# Substitutions in a minibinder against a Fusobacterium cation transporter

Target, a cation transporter from Fusobacterium (possibly a single domain of it): MFNKVKVVHSIPGRIRLLIPSLDKFPEQMKKHEHYITTIIKLKNGIKSVEFSYLTSKILIEYDKMKLKEQDIVDWLNKIWKIIVDNEDVYQGMSVDDVEKNVKRFFEMLKSELEGR

Starting binder, 75 residues: PSLKEELQDLFLETFWALFLFLLSIIRDVREEVKKTGSEEGEKILEELIDDAPNILFAFAEAFSEIMEEVEKEEQ

Here is the predicted structure of the unmutated complex.
Amino acid sequence: MFNKVKVVHSIPGRIRLLIPSLDKFPEQMKKHEHYITTIIKLKNGIKSVEFSYLTSKILIEYDKMKLKEQDIVDWLNKIWKIIVDNEDVYQGMSVDDVEKNVKRFFEMLKSELEGR
Amino acid sequence: PSLKEELQDLFLETFWALFLFLLSIIRDVREEVKKTGSEEGEKILEELIDDAPNILFAFAEAFSEIMEEVEKEEQ
Repeated sequence: MFNKVKVVHSIPGRIRLLIPSLDKFPEQMKKHEHYITTIIKLKNGIKSVEFSYLTSKILIEYDKMKLKEQDIVDWLNKIWKIIVDNEDVYQGMSVDDVEKNVKRFFEMLKSELEGR
Repeated sequence: PSLKEELQDLFLETFWALFLFLLSIIRDVREEVKKTGSEEGEKILEELIDDAPNILFAFAEAFSEIMEEVEKEEQ
């Protein structure tokens, strides 16, 4: 069982994650990248989040004096649990419906994460 | 639309369908746990929620392998 996101490389302050098939992501969905990076950066101590589509990786840089690798993994799992807990929001939506509502989903996630 | 664009759309549609399917299973398990009040069921539910991303990633890896094979045949 994998309780961790796919960590490819990690040193204090810098973690690189493999996101399978990110290199094959449709262009219409790539334009929403900033919503994802903004959500991840809500965690105090995360400095930057960068997508590398050609290599299917995400690079996260963080303050090693505030956070450790496990803190990044736990943060990503927390975001995932909030996504799962709000299943009723997505129910019955097609991919096109989701793409048109990305901003609403972002505001919901931001609200949930800030209210905890 | 090109073959590459069609495969990317198919990936996204299938991935989304799988995501919604996993969420529906989680919802059904959550409902069953509420009915029984089972502590063992609560642990199984939490493990299912934690494992769902791994299922999605496994699909993405399998699909990437299929796309690479298709691209080779188109060459």

## The binding site

The binder lays two helices against the target. On helix 1, Leu12, Trp16, Phe19, Leu23 and Ile26 cover a mostly hydrophobic surface that includes target Pro26, Trp80, Ile83, Val84, Tyr90, Val95 and Val98. Helix 2 runs from target Trp80, past the loop carrying target Pro20 and Ser21, to target Lys24.

Every structure and effect described here rests on a computed prediction of the interface, and none is measured. Each mutant is built from, and compared with, the best design so far, called the reference.

## The polar rim and the hydrophobic face

Asp9→Lys + Glu68→Asp is a predicted gain for binding. Binder position 9 makes no stable contact with either residue in place. Glu68 makes none either, whereas the shorter Asp68 forms a salt bridge with target Lys24. Elsewhere, binder Gln8, Pro53 and Ser64 come to rest against target Pro26, Phe2 and Lys24, respectively, and binder Glu61 loses its salt bridge to target Lys6. The new charge pair is a plausible contributor, but neither substitution is tested alone. Both are carried forward in the new reference.

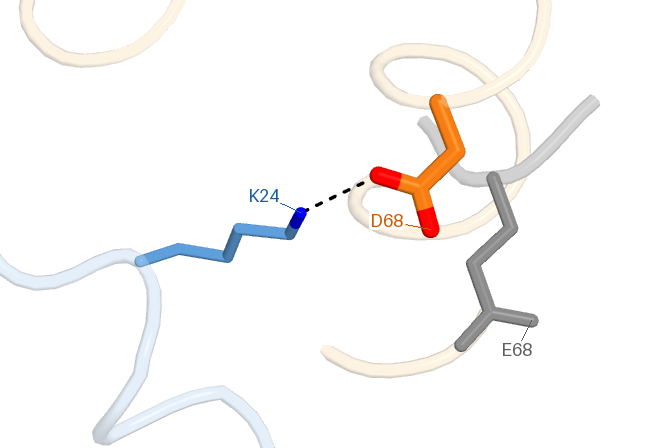
Glu68→Asp beside target Lys24, with the old side chain in gray, the new one in orange and the target residue in blue. Dashes in these pictures mark polar contacts in a single prediction; some don't hold up in repeat predictions, and the text doesn't count them.

For binding to the target, Phe19→Arg + Leu20→Lys is predicted to be highly detrimental. In the reference, binder Phe19 lies against target Trp80, Ile83 and Tyr90, and binder Leu20 meets the same tyrosine. The mutant cannot be placed reliably on the target. Burying two positive charges against nonpolar side chains probably strips them of water with little in return, although the share of each is unknown.

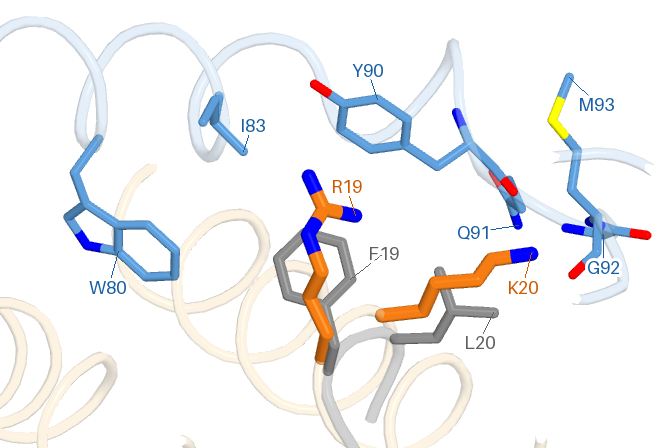
Phe19→Arg + Leu20→Lys overlaid on the reference pose, near target Trp80, Ile83, Tyr90 and Met93.

Relative to the reference, Met67→Ile yields a roughly equivalent binder in the prediction. Isoleucine leans on target Lys24 as methionine does, while binder Pro53 loses touch with target Phe2. Either nonpolar side chain appears able to cover the lysine's hydrocarbon stem. Met67 is retained.

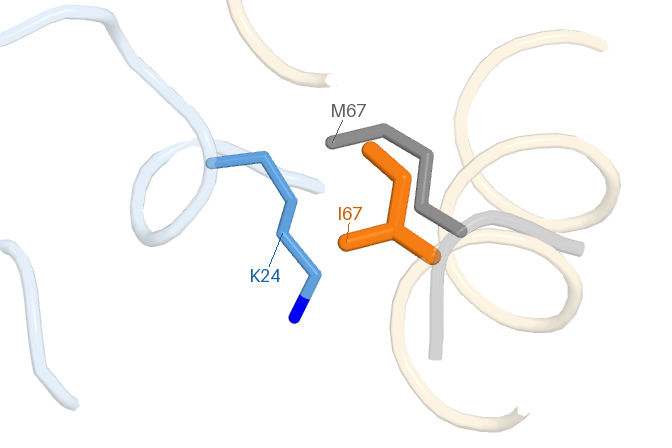
Met67→Ile next to target Lys24.

Leu12→Val is modelled as essentially binding-neutral. Leucine touches target Pro26, Met29 and Val95; the shorter valine keeps Pro26 and Val95 but no longer reaches Met29. Binder Gln8 also gains a hydrogen bond to the backbone of target Lys24. The Met29 contact thus seems either dispensable or compensated, and the reference keeps Leu12.

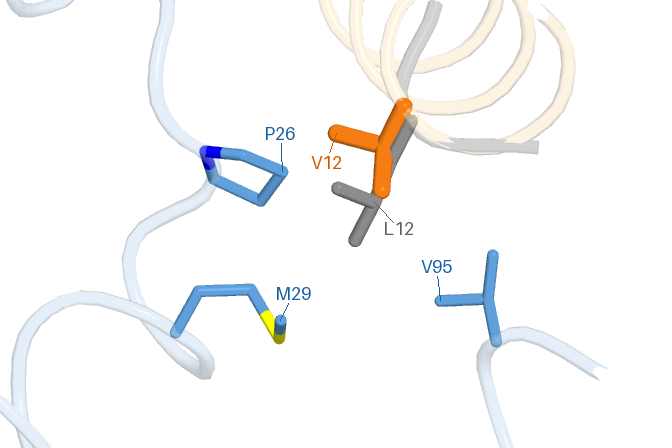
Leu12→Val among target Pro26, Met29 and Val95.

## Around target Pro20 and Tyr90

For binding, Glu61→Ala is computed to be strongly detrimental. Binder Glu61 rests on target Pro20 in the reference, and the alanine mutant has no dependable bound arrangement. Alanine generally suits a helix, and the reference has no salt bridge to the target at this position, so the contacts do not readily explain so large a loss.

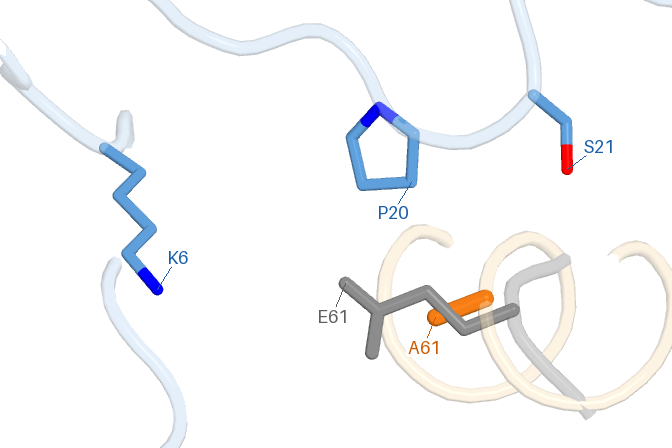
Glu61→Ala with target Lys6, Pro20 and Ser21.

Relative to the reference, Leu20→Trp is expected to make a far poorer binder. Leucine sits against target Tyr90, whereas the tryptophan mutant gives no trustworthy complex. The indole ring is largely nonpolar but much bulkier, and it may not fit beside the tyrosine.

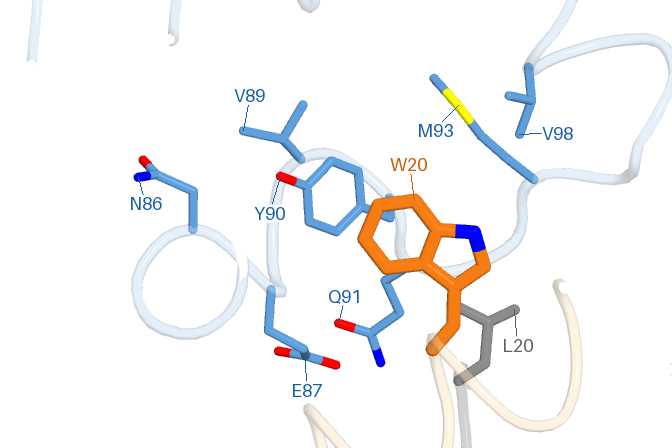
Leu20→Trp superimposed on the reference pose, with target residues including Glu87, Tyr90, Met93 and Val98.

Leu20→Phe is a large predicted loss for binding. The leucine's contact with target Tyr90 again gives way to an uncertain placement of the whole binder. With two aromatic residues failing here, hydrophobicity alone seems insufficient, and the smaller, more pliable shape of leucine probably matters. Glu61 and Leu20 both stay.

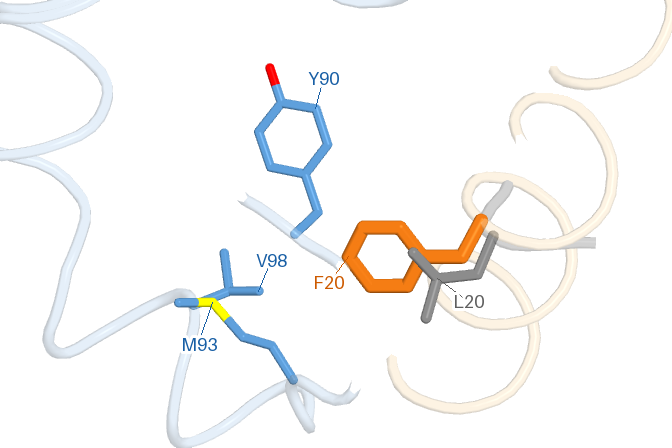
Leu20→Phe overlaid on the reference pose, beside target Tyr90, Met93 and Val98.

## Outside the contact surface

For binding to the target, Phe59→His is predicted to be beneficial. Neither side chain makes a lasting contact with the target. Along the same helix, binder Glu61 regains its salt bridge to target Lys6, while binder Phe57 and Ser64 lose their packing against target Phe2 and Lys24. The effect is presumably indirect, perhaps a small change in how helix 2 sits, but the contacts do not establish a cause. His59 joins the reference.

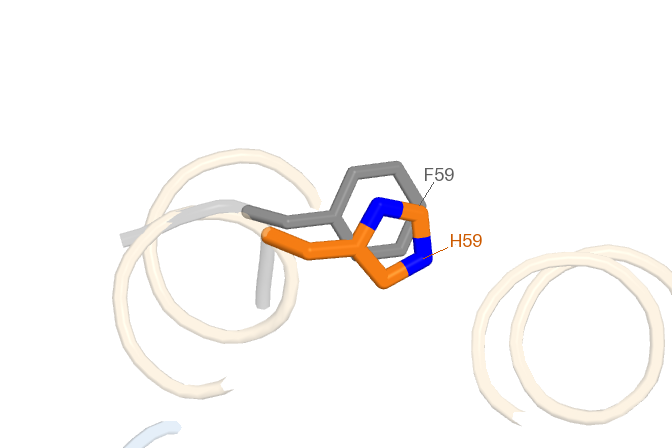
Phe59→His, with no target residue near enough to be drawn.

Compared with this reference, Glu31→Lys gives a binder of about the same predicted strength. Position 31 has no stable partner on the target before or after, and the only new packing is between binder Phe11 and target Ser21. The charge reversal is probably tolerated because it lies outside the interface. It is not carried forward.

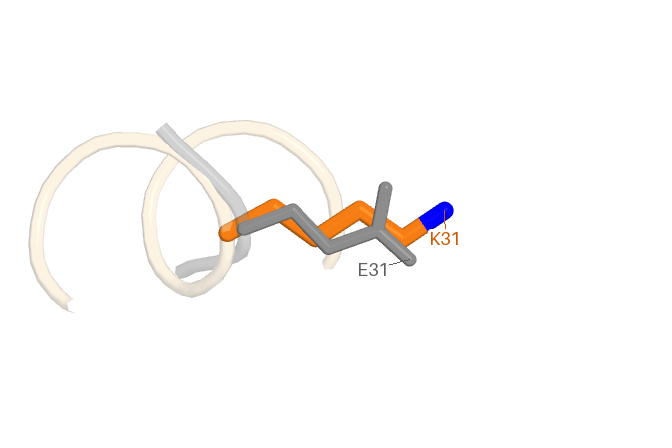
Glu31→Lys, with no target residue within drawing range.

## The aromatic patch and the target's Pro20–Lys24 segment

Phe19→Trp is a major loss for modelled binding. Phenylalanine fits among target Trp80, Ile83 and Tyr90, but with tryptophan no credible binding mode emerges. Since the side chain remains aromatic, the likely problem is the size or shape of the fused rings.

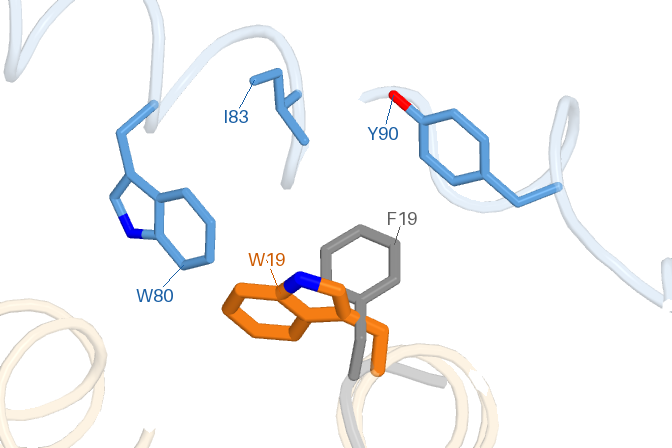
Phe19→Trp placed on the reference pose, among target Trp80, Ile83 and Tyr90.

For binding, Phe11→Gly + Met67→Arg is expected to be severely detrimental. In the reference, binder Phe11 only grazes target Ser21, and binder Met67 lies along target Lys24; the mutant's position is unresolved. Glycine removes a large side chain and may weaken helix 1, while arginine brings a positive charge close to the lysine. Either or both could be responsible.

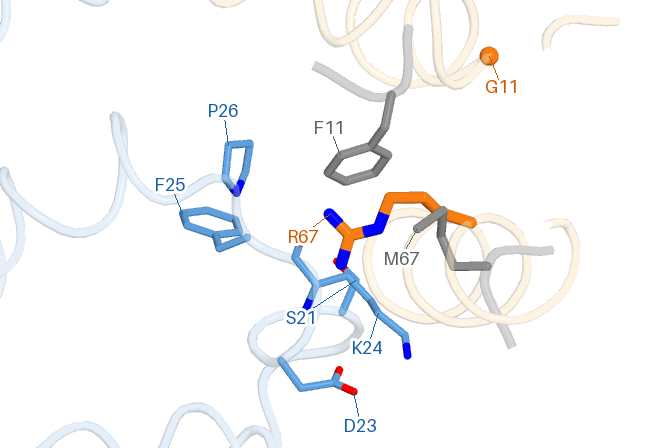
Phe11→Gly + Met67→Arg overlaid on the reference pose, with target Ser21, Asp23, Lys24, Phe25 and Pro26.

Relative to the reference, which now carries His59, Glu61→Ala makes a much poorer binder in the prediction. Here the glutamate both pairs with target Lys6 and touches target Pro20, and without it the complex is again poorly defined. Alanine fails whether or not the reference has the salt bridge, so that bridge alone cannot be the explanation. Packing on Pro20 is common to both cases, though a role within the binder is also possible.

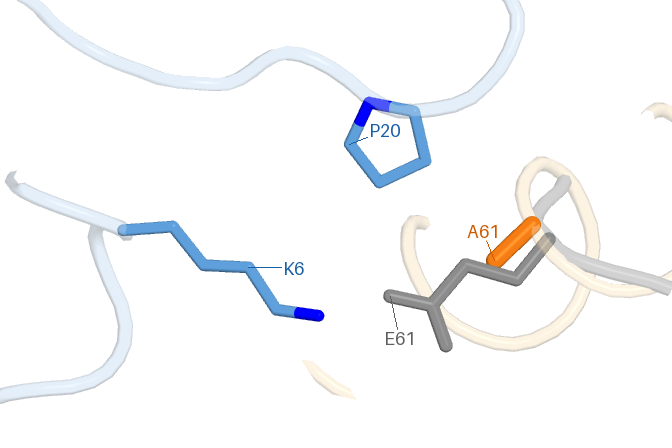
Glu61→Ala superimposed on the reference pose, near target Lys6 and Pro20.

Leu23→Tyr is a large computed loss for binding. Leucine nestles against target Val84, Glu87 and Tyr90, and the tyrosine mutant finds no reliable seat. A longer, rigid side chain with a polar tip probably crowds this helical surface of the target, much as aromatic rings seem to do at binder position 20.

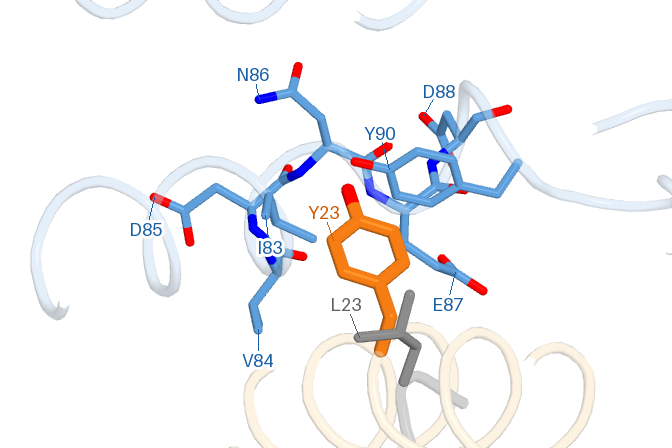
Leu23→Tyr laid onto the reference pose, with target residues including Ile83, Val84, Glu87 and Tyr90.

For binding to the target, Pro53→Leu is predicted to be strongly detrimental. Binder Pro53 presses against target Trp80, whereas the mutant's contacts cannot be assigned with confidence. Leucine is ordinarily the better helix former, but the compact proline ring may suit the tryptophan face, or its constrained backbone may set the course of helix 2.

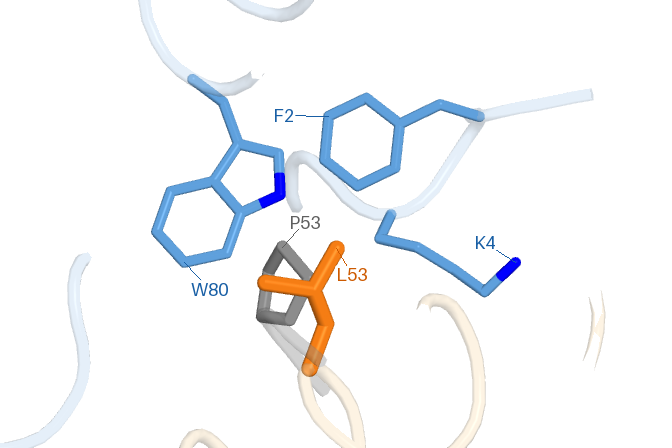
Pro53→Leu overlaid on the reference pose, beside target Phe2, Lys4 and Trp80.

Against the reference, Met67→Asp produces a far weaker predicted binder. Methionine covers target Lys24, and although aspartate could in principle pair with that lysine, no convincing complex results. Isoleucine is tolerated here, while aspartate and the arginine-containing double mutant are not, which suggests a need for nonpolar packing. Aspartate also favors helices less and may repel the neighboring binder Asp68. None of the substitutions in this section is kept.

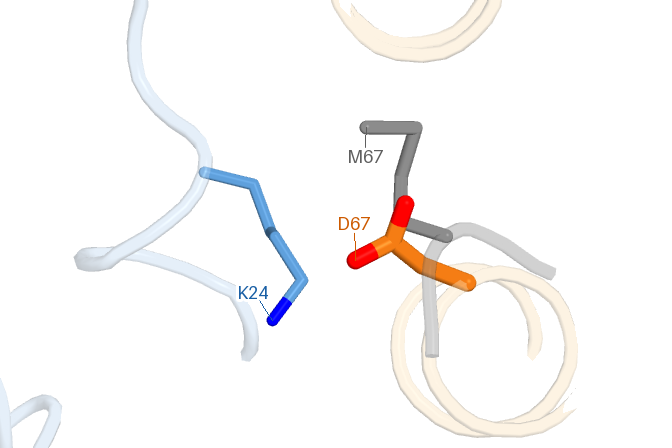
Met67→Asp next to target Lys24.

## Helix 2 at target Ser21

Ser64→Gly is a predicted gain for binding. Serine only brushes target Ser21, Asp23 and Lys24, whereas glycine hydrogen-bonds to target Ser21 through its own backbone. The salt bridge between binder Glu61 and target Lys6 is lost. Glycine usually costs helix stability, but removing the side chain here may let the backbone approach the target loop more closely. Gly64 is carried forward.

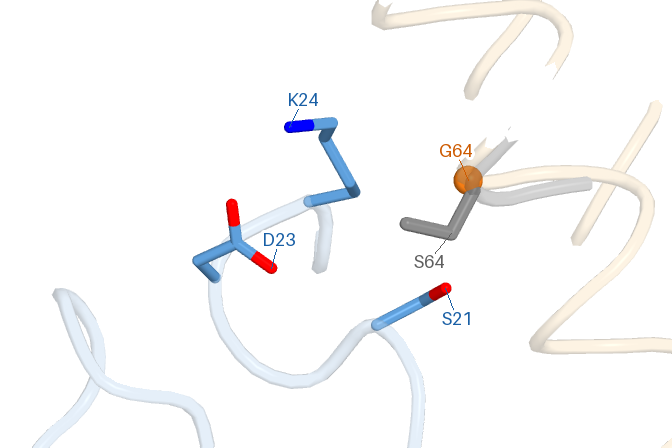
Ser64→Gly with target Ser21, Asp23 and Lys24.

## The interface as a whole

The best design combines Asp9→Lys + Phe59→His + Ser64→Gly + Glu68→Asp. It is predicted to bind far better than the starting binder, and its interface is modelled with confidence.

Final binder: PSLKEELQKLFLETFWALFLFLLSIIRDVREEVKKTGSEEGEKILEELIDDAPNILFAHAEAFGEIMDEVEKEEQ

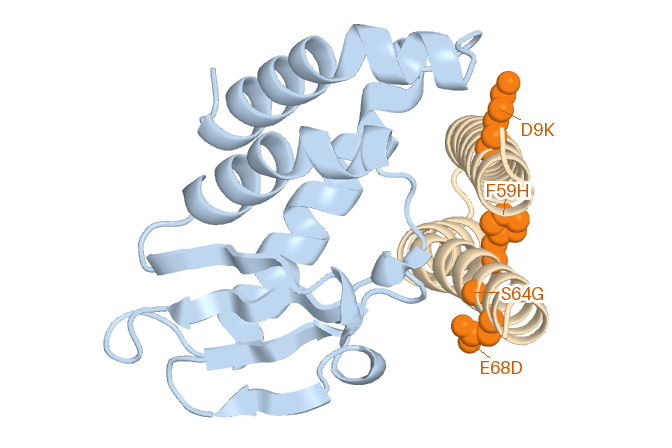
The final complex, with the target in pale blue, the binder in pale orange and the side chains that differ from the start as orange spheres.

The predictions favor a closely fitted hydrophobic face on binder helix 1: phenylalanine at 19 against target Trp80, Ile83 and Tyr90, and leucines at 20 and 23 around target Tyr90. Bulkier aromatics at any of the three are strongly disfavored, as are positive charges at 19 and 20 together. Position 12 accepts leucine or valine. Binder Trp16, which touches target Tyr90, Ser94, Val95 and Val98, and binder Arg30, which pairs with target Asp85, extend this face but are untested.

On helix 2, the predictions favor proline at 53 against target Trp80, glutamate at 61 near target Pro20, and glycine at 64 beside target Ser21. Leucine at 53 and alanine at 61 are best avoided, even though Glu61 has no stable target contact in the final complex. Target Lys24 appears best served by nonpolar methionine or isoleucine at binder position 67, with negative charge kept off that position and supplied nearby, by binder Asp68 and Glu71. Away from the contact surface, histidine is favored over phenylalanine at 59, so positions that do not touch the target can also affect predicted binding.